Interviewer: The target is glucosamine-6-phosphate deaminase from Mycoplasmatota: MIKKNIKVFDTATEANEFLLNLVTNKIKHKLVKNLGLPTGSTPIEFYKLFANKINTEKIDVSQITTFNLDEYYRLDPKDEQSYHFFMFKHLFSKVKFKANNFPKSGKYDSQIKQAGGLDLLILGVGNNGHIAFNEPGSLKSSQTRIIDLSPETIQANSRFFKSINEVPKKAITMGIDTIFKAKQIVVLAFGPAKKKALEQFMQSTKFDPQLPISALLNHPNTIILTDQKL

The starting minibinder is: DEDDEDDEDDEEENKKYLKLFEKAYKKLEKRAEKKDSEDIEFALYMLGIYIDSFKKNEDFDKDYVKEFADYIKRFLKEN

Here is the predicted structure of the unmutated complex.
Amino acid sequence: MIKKNIKVFDTATEANEFLLNLVTNKIKHKLVKNLGLPTGSTPIEFYKLFANKINTEKIDVSQITTFNLDEYYRLDPKDEQSYHFFMFKHLFSKVKFKANNFPKSGKYDSQIKQAGGLDLLILGVGNNGHIAFNEPGSLKSSQTRIIDLSPETIQANSRFFKSINEVPKKAITMGIDTIFKAKQIVVLAFGPAKKKALEQFMQSTKFDPQLPISALLNHPNTIILTDQKL
Amino acid sequence: DEDDEDDEDDEEENKKYLKLFEKAYKKLEKRAEKKDSEDIEFALYMLGIYIDSFKKNEDFDKDYVKEFADYIKRFLKEN
Repeated sequence: MIKKNIKVFDTATEANEFLLNLVTNKIKHKLVKNLGLPTGSTPIEFYKLFANKINTEKIDVSQITTFNLDEYYRLDPKDEQSYHFFMFKHLFSKVKFKANNFPKSGKYDSQIKQAGGLDLLILGVGNNGHIAFNEPGSLKSSQTRIIDLSPETIQANSRFFKSINEVPKKAITMGIDTIFKAKQIVVLAFGPAKKKALEQFMQSTKFDPQLPISALLNHPNTIILTDQKL
Repeated sequence: DEDDEDDEDDEEENKKYLKLFEKAYKKLEKRAEKKDSEDIEFALYMLGIYIDSFKKNEDFDKDYVKEFADYIKRFLKEN
């Protein structure tokens, strides 16, 4: 069996320090012009370390353009639950990139291509193996598109809104094809809830639509960083 | 304090928003030089996103653009 490129660390902090050194080294060598970025709880520690290192070492990021994976469809960007707000809170208030982009339509894929493609893309992974909002059943060929959120996601998000009727029911997300075209991909998978998806990935030999992260099996430059023993 | 709201041409409405956002950006940039305010920084951040999107001719949710324009007008008066 060919071994997948998975790096296991004793702690999430050590994995985030590895990612920090990888990303900042590529930036210092001018190897990152277009940087793909995630939201959610997983990247928060990395963003703290990243902003601190950029500012203390005066790393020049003024020529780097960022591209976020997804955003809720028709959610006010000023809303505290938006990914626009998340990125401001955790990174963009602290570090000034050349431009920061979020998907607004399927034109996002052509926007990324016209920028020269993603040099580095950082992802999380869901407990069920989703990447971005590409849930089980998503096609490998999928492009940036509007998708329906699962009832489970809507229910989980309801605690952050005044009523379930105000919970976003759709998102706009990079497709699996969009993600696959990045030159380098780093997946962050921390905590015991991620272990099952990682074990399923380890057992995979080809793309399985029921495990969207399995699309990355044939990507030439993917690293998975985890604190989970496999 | 300009009477730009009398423009009835819908095709010109996007140009009116871009002009408003660029003017607001310049005003808030100057205030940010004098005051360390997270609220001003967020307004500049959101303005930058809308300005860039208009220049790239990206699709917009018209209701959110209108609400953001109203927000920015109020924000300038209060800050």

Designer: Every structure and outcome here is predicted, with nothing drawn from measurement.

Interviewer: Does E41L/S53D in the binder bring about stronger binding than the starting design has?

Designer: Yes, stronger binding is predicted. Both positions lie in the binder's second helix. L41 still rests against target F88 but gives up the glutamate's salt bridge to target K96. D53 turns a hydrogen bond with target K104 into a salt bridge, while binder E58 loses its own bridge to that lysine. Leucine plausibly suits an aromatic neighbour, and aspartate a positive one, but their contributions can't be separated. This variant becomes the parent, the design that further substitutions build on.

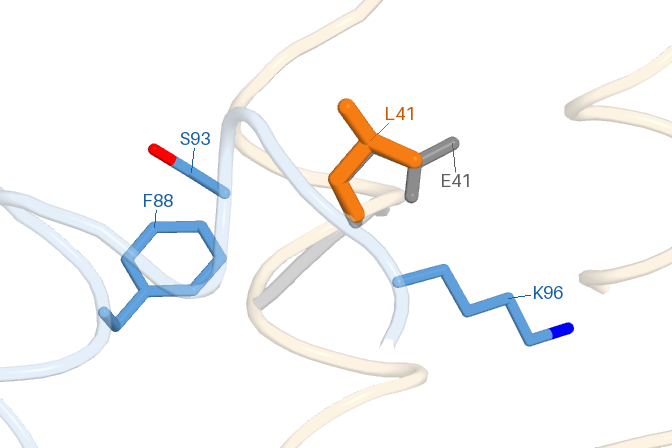
E41L beside target F88, S93 and K96, with the old side chain in gray, the new one in orange and target residues in blue. Dashes in these pictures mark polar contacts in a single prediction; the text counts only contacts that most of the models share.

Interviewer: How does Y64R affect the binder's affinity for the target?

Designer: Predicted affinity increases. In the third helix, arginine does what tyrosine does, lying against target R74 and hydrogen bonding to its backbone, so the contacts don't explain the gain. A positive charge may suit the nearby target D76, but that is an inference. R64 is carried forward.

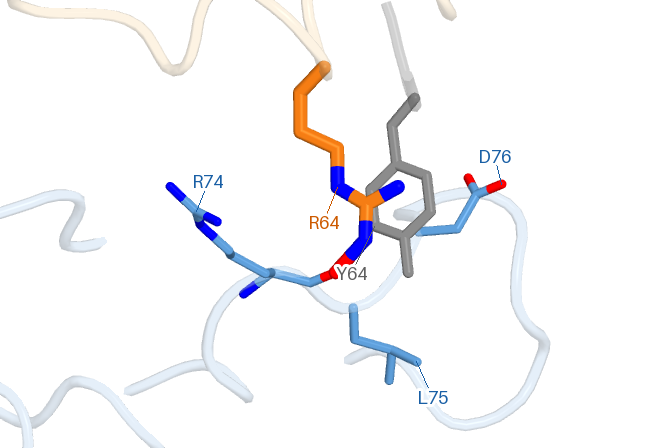
Y64R with target R74, L75 and D76.

Interviewer: Is E38Y/M46Y/I49M favourable or unfavourable for binding?

Designer: Strongly unfavourable, by prediction. In the parent, these second-helix residues all touch the target: E38 meets its F88, M46 its P77 and H84, and I49 its F102. The variant can't be placed reliably on the target, so there are no new contacts to read. The added rings may crowd the interface, though no single substitution can be blamed. The parent stays.

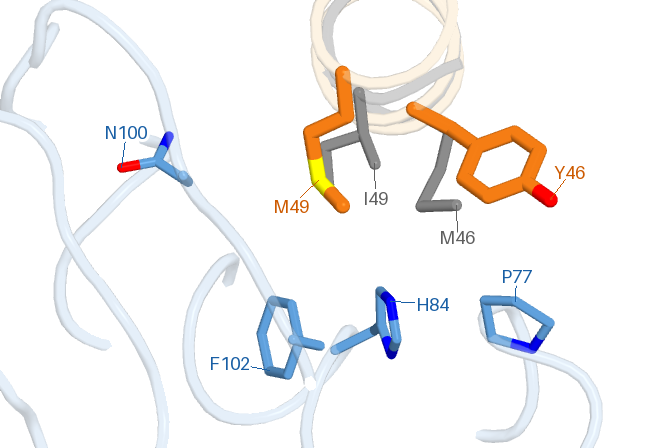
I49M and M46Y with target P77, H84, N100 and F102.

Interviewer: Would you class Y45M/D52R/D59Q as enhancing, neutral or detrimental to affinity?

Designer: Detrimental, with a large predicted loss, and the binder sits differently. In the parent, Y45 on the second helix nestles against target H84, F88 and F92 and hydrogen bonds to the H84 backbone. M45 lacks that bond and touches target K78, H84, F85 and F88. Binder D52 only grazes target A99 and N101, whereas R52 forms a salt bridge with target E80. In the binder's loop, Q59 loses the aspartate's bridge to target K107. Any of these could drive the shift, and none is kept.

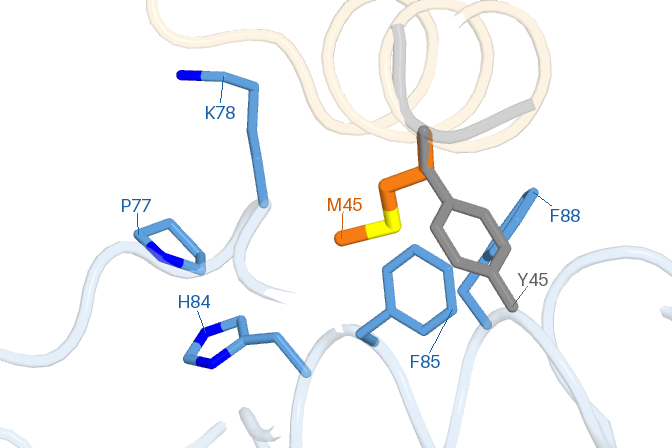
Y45M, with the old binder laid onto the new pose, beside target P77, K78, H84, F85 and F88.

Interviewer: Could D4E give the binder a tighter hold?

Designer: No, the modelled hold stays similar. This position is in the first helix, and neither acidic side chain makes lasting contact with the target. The parent is unchanged.

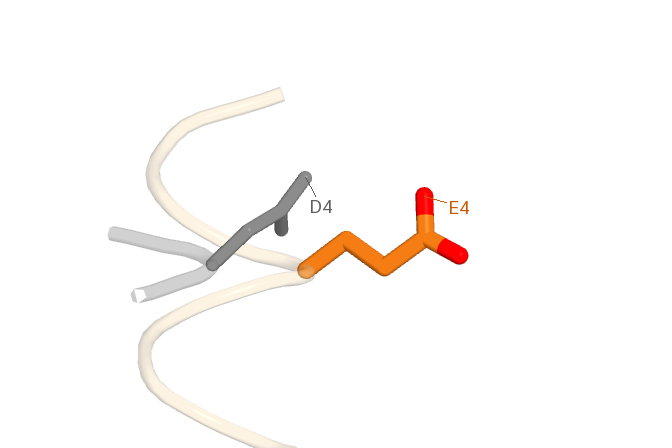
D4E, with no target residue near enough to draw.

Interviewer: Does M46I make binding stronger than the parent's?

Designer: Yes, binding is predicted to strengthen. Isoleucine touches target P77 and H84, just as methionine does. Elsewhere, binder D59 gains contact with target S105 and binder D61 with target R74, while binder R64 shifts its packing from target R74 to D76. A shorter, less flexible hydrophobic side chain may let the binder settle more snugly. I46 joins the parent.

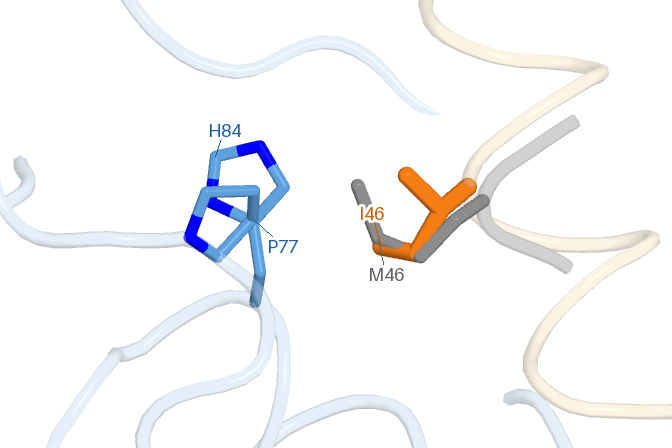
M46I with target P77 and H84.

Interviewer: What does Y45V/K56Y do to affinity?

Designer: Computed affinity falls sharply, and no dependable bound arrangement emerges. The parent's K56, at the end of the second helix, only brushes target N101 and Q111, whereas its Y45 sits among the target's rings. Valine has neither tyrosine's reach nor its hydroxyl, which makes it the likelier cause, although K56Y may contribute. Both are dropped.

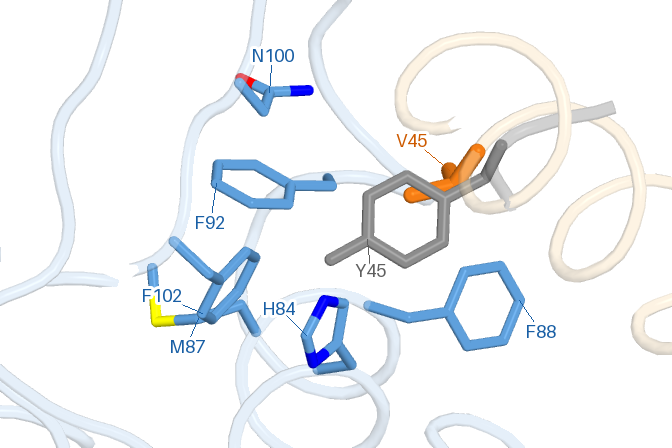
Y45V with target H84, M87, F88, F92, N100 and F102.

Interviewer: Is I46F/I49V favourable for binding, or unfavourable?

Designer: Unfavourable in the prediction. F46 keeps target P77 but trades H84 for K78 and F85, while V49 leaves target F102 for P77 and H84. Other contacts rearrange too: binder D59 abandons target S105 and K107 for a salt bridge with R74, and binder E58 and F68 pick up target K104 and K78, respectively. The ring at 46 may be too bulky, but this pair doesn't isolate it. The parent stands.

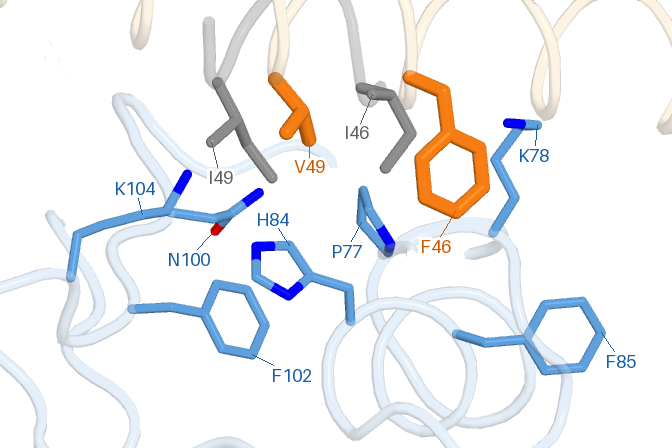
I46F and I49V with target P77, K78, H84, F85, N100, F102 and K104.

Interviewer: How would you classify L41Y/Y45F/I49M: enhancing, neutral or detrimental?

Designer: Highly detrimental to predicted affinity, so it is set aside. Much of the packing survives. Y41 still meets target F88, F45 still meets target H84, F88 and F92, and M49 adds target H84 to F102. But phenylalanine has no hydroxyl to bond with the H84 backbone. Binder E38 also loses target F88, and binder D59 loses target S105. The missing bond at 45 is a reasonable suspect, though the other substitutions may share the blame.

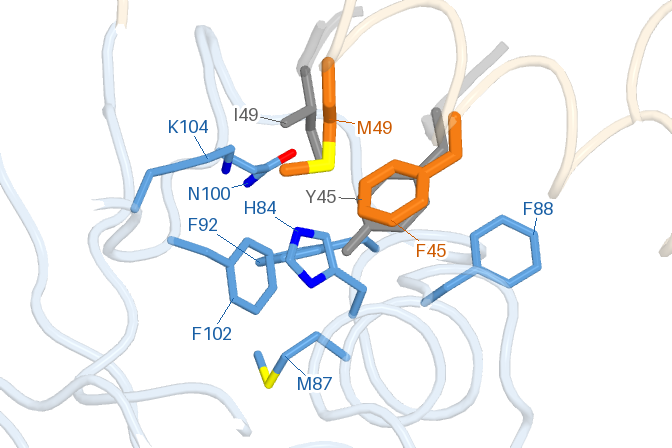
Y45F and I49M with target H84, M87, F88, F92, N100, F102 and K104.

Interviewer: Might N57E tighten the binder's grip?

Designer: No, the expected grip is about the same. This loop residue only skims target K107 in either form, so the added charge finds no salt bridge. Binder D59 loses its hydrogen bond to target S105 at no evident cost. The parent keeps N57.

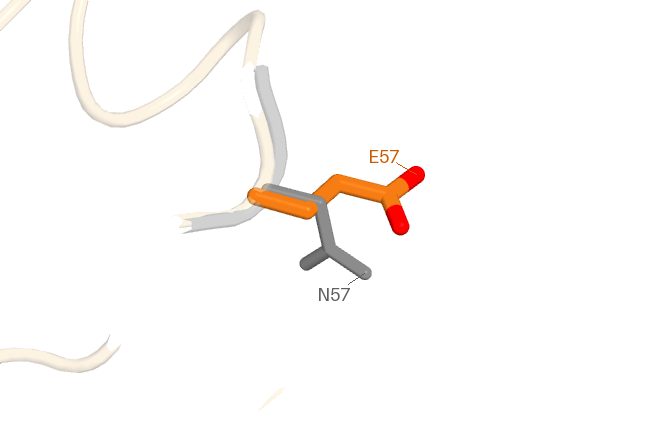
N57E, with no target residue within drawing distance.

Interviewer: Does F42W/Y45S/R64W lead to stronger binding?

Designer: No, predicted binding weakens greatly, and the binder's placement becomes uncertain. The parent's F42, on the second helix, lies against target K78, F85 and F88, and its Y45 and R64 both hydrogen bond to the target's backbone. Serine could leave a gap at 45, and the tryptophans may not fit, but these effects can't be told apart. The parent is retained.

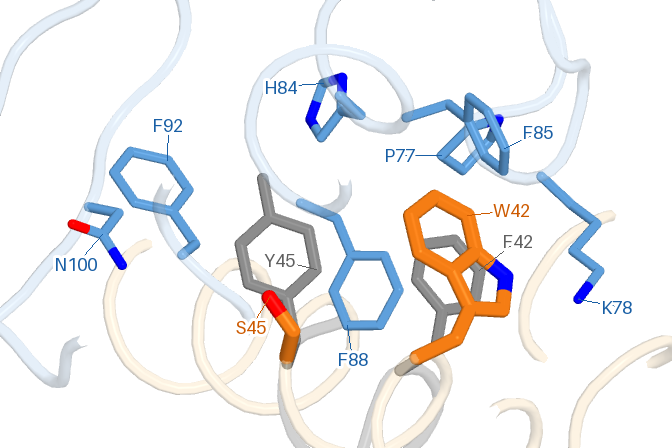
F42W and Y45S with target P77, K78, H84, F85, F88, F92 and N100.

Interviewer: How do you assess the effect of I46L/K56R/E58R on affinity?

Designer: No discernible effect is predicted. L46 makes only glancing contact with target P77, K78 and H84, and R56 has no steady partner. In the loop, R58 hydrogen bonds to target N101 and Q111, where E58 hardly reaches the target. Those bonds may offset looser packing at 46, or each change may matter little. None is carried forward.

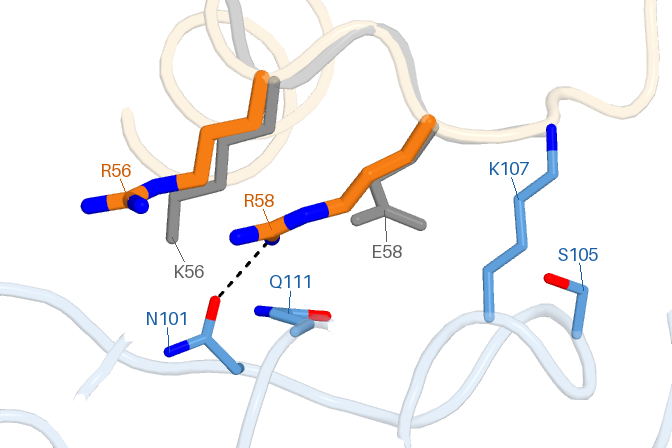
E58R and K56R with target N101, S105, K107 and Q111.

Interviewer: With I46 now in the parent, is D4E favourable or unfavourable?

Designer: Neither; it again looks neutral in the prediction. Binder residue 4 still has no stable contact with the target, and the parent remains as it is.

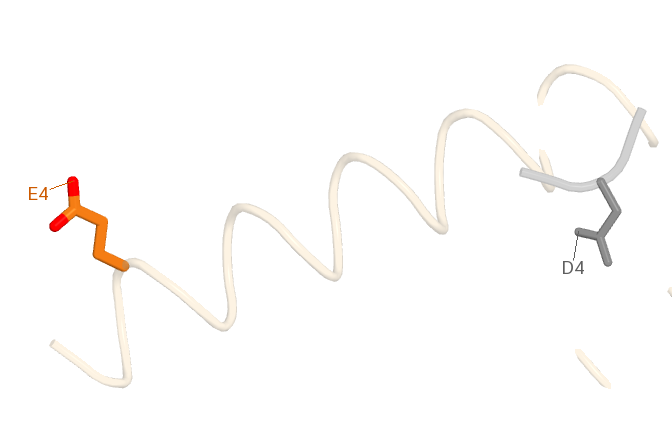
D4E, with the old binder laid onto the new pose and no target residue close enough to show.

Interviewer: Is D4E/E38I/I49V enhancing, neutral or detrimental?

Designer: Enhancing for computed affinity, and it becomes the parent. I38 puts a hydrophobic side chain against target F88 in place of a charged one. V49 moves from target F102 to P77 and H84. Binder I46 trades target H84 for K78, binder Y50 reaches target P77, and binder N57 gains a backbone hydrogen bond with target K107, while binder D59 lets go of target S105. Since D4E is neutral alone, the gain probably comes from E38I, I49V or both. I49V also appears in the weaker variant with I46F, so it is no guarantee of improvement.

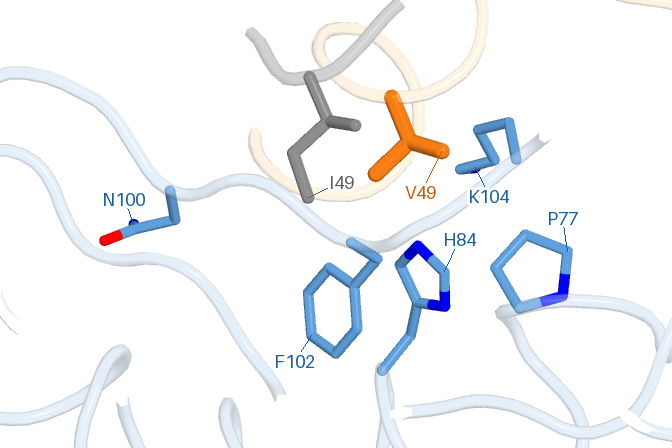
I49V with target P77, H84, N100, F102 and K104.

Interviewer: Could Y45F/F68L give a tighter hold on the target?

Designer: No, a looser hold is predicted. F45 keeps the tyrosine's neighbours and adds target F102, but again loses the bond to the target's H84 backbone. In the third helix, L68 gives up the phenylalanine's contact with target K78, and binder E67 ends up near the like-charged target D76. Either substitution could be responsible, and neither is kept.

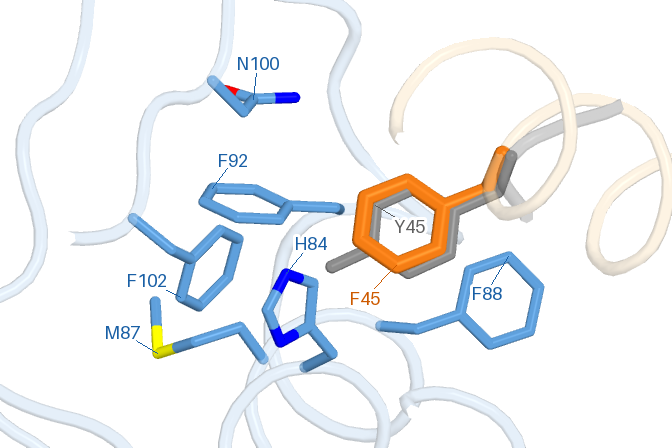
Y45F with target H84, M87, F88, F92, N100 and F102.

Interviewer: Which design comes out best overall?

Designer: The one carrying D4E/E38I/E41L/M46I/I49V/S53D/Y64R. It is predicted to bind far better than the starting design, with a confidently modelled interface.

Its sequence is: DEDEEDDEDDEEENKKYLKLFEKAYKKLEKRAEKKDSIDILFALYILGVYIDDFKKNEDFDKDRVKEFADYIKRFLKEN

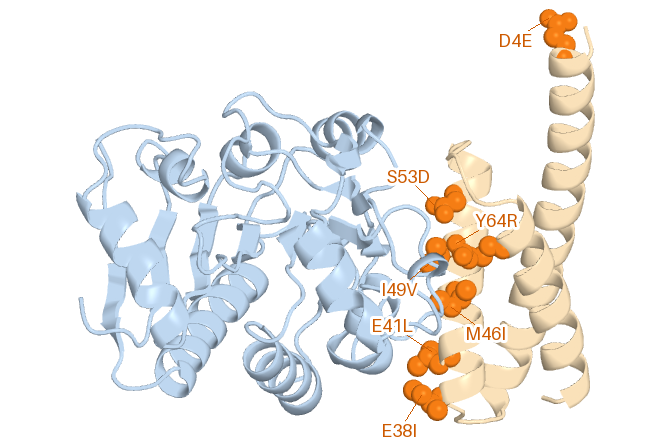
The whole final complex, with the target in pale blue, the binder in pale orange and side chains that differ from the start as orange spheres.

Interviewer: What does this target want from a binder?

Designer: The predictions favour a hydrophobic face on the binder's second helix, centred on Y45, whose ring meets target H84, F88 and F92 and whose hydroxyl bonds to the H84 backbone. Binder I38, L41 and F42 gather around target F88, while compact, branched side chains at binder 46 and 49 cover target P77.

Around that core, they favour aspartate at binder 53, facing target K104, and arginine at binder 64, beside target D76 and the R74 backbone. The best design also keeps the rings of F68 and Y71 against target K78. Only Y64R and M46I show their benefit as single substitutions.

The predictions argue against replacing binder Y45, putting an aromatic ring at 46 or using methionine at 49, though each warning rests on combined substitutions. They show no gain from glutamate alone at binder 4 or 57, where the side chain has little or nothing to touch.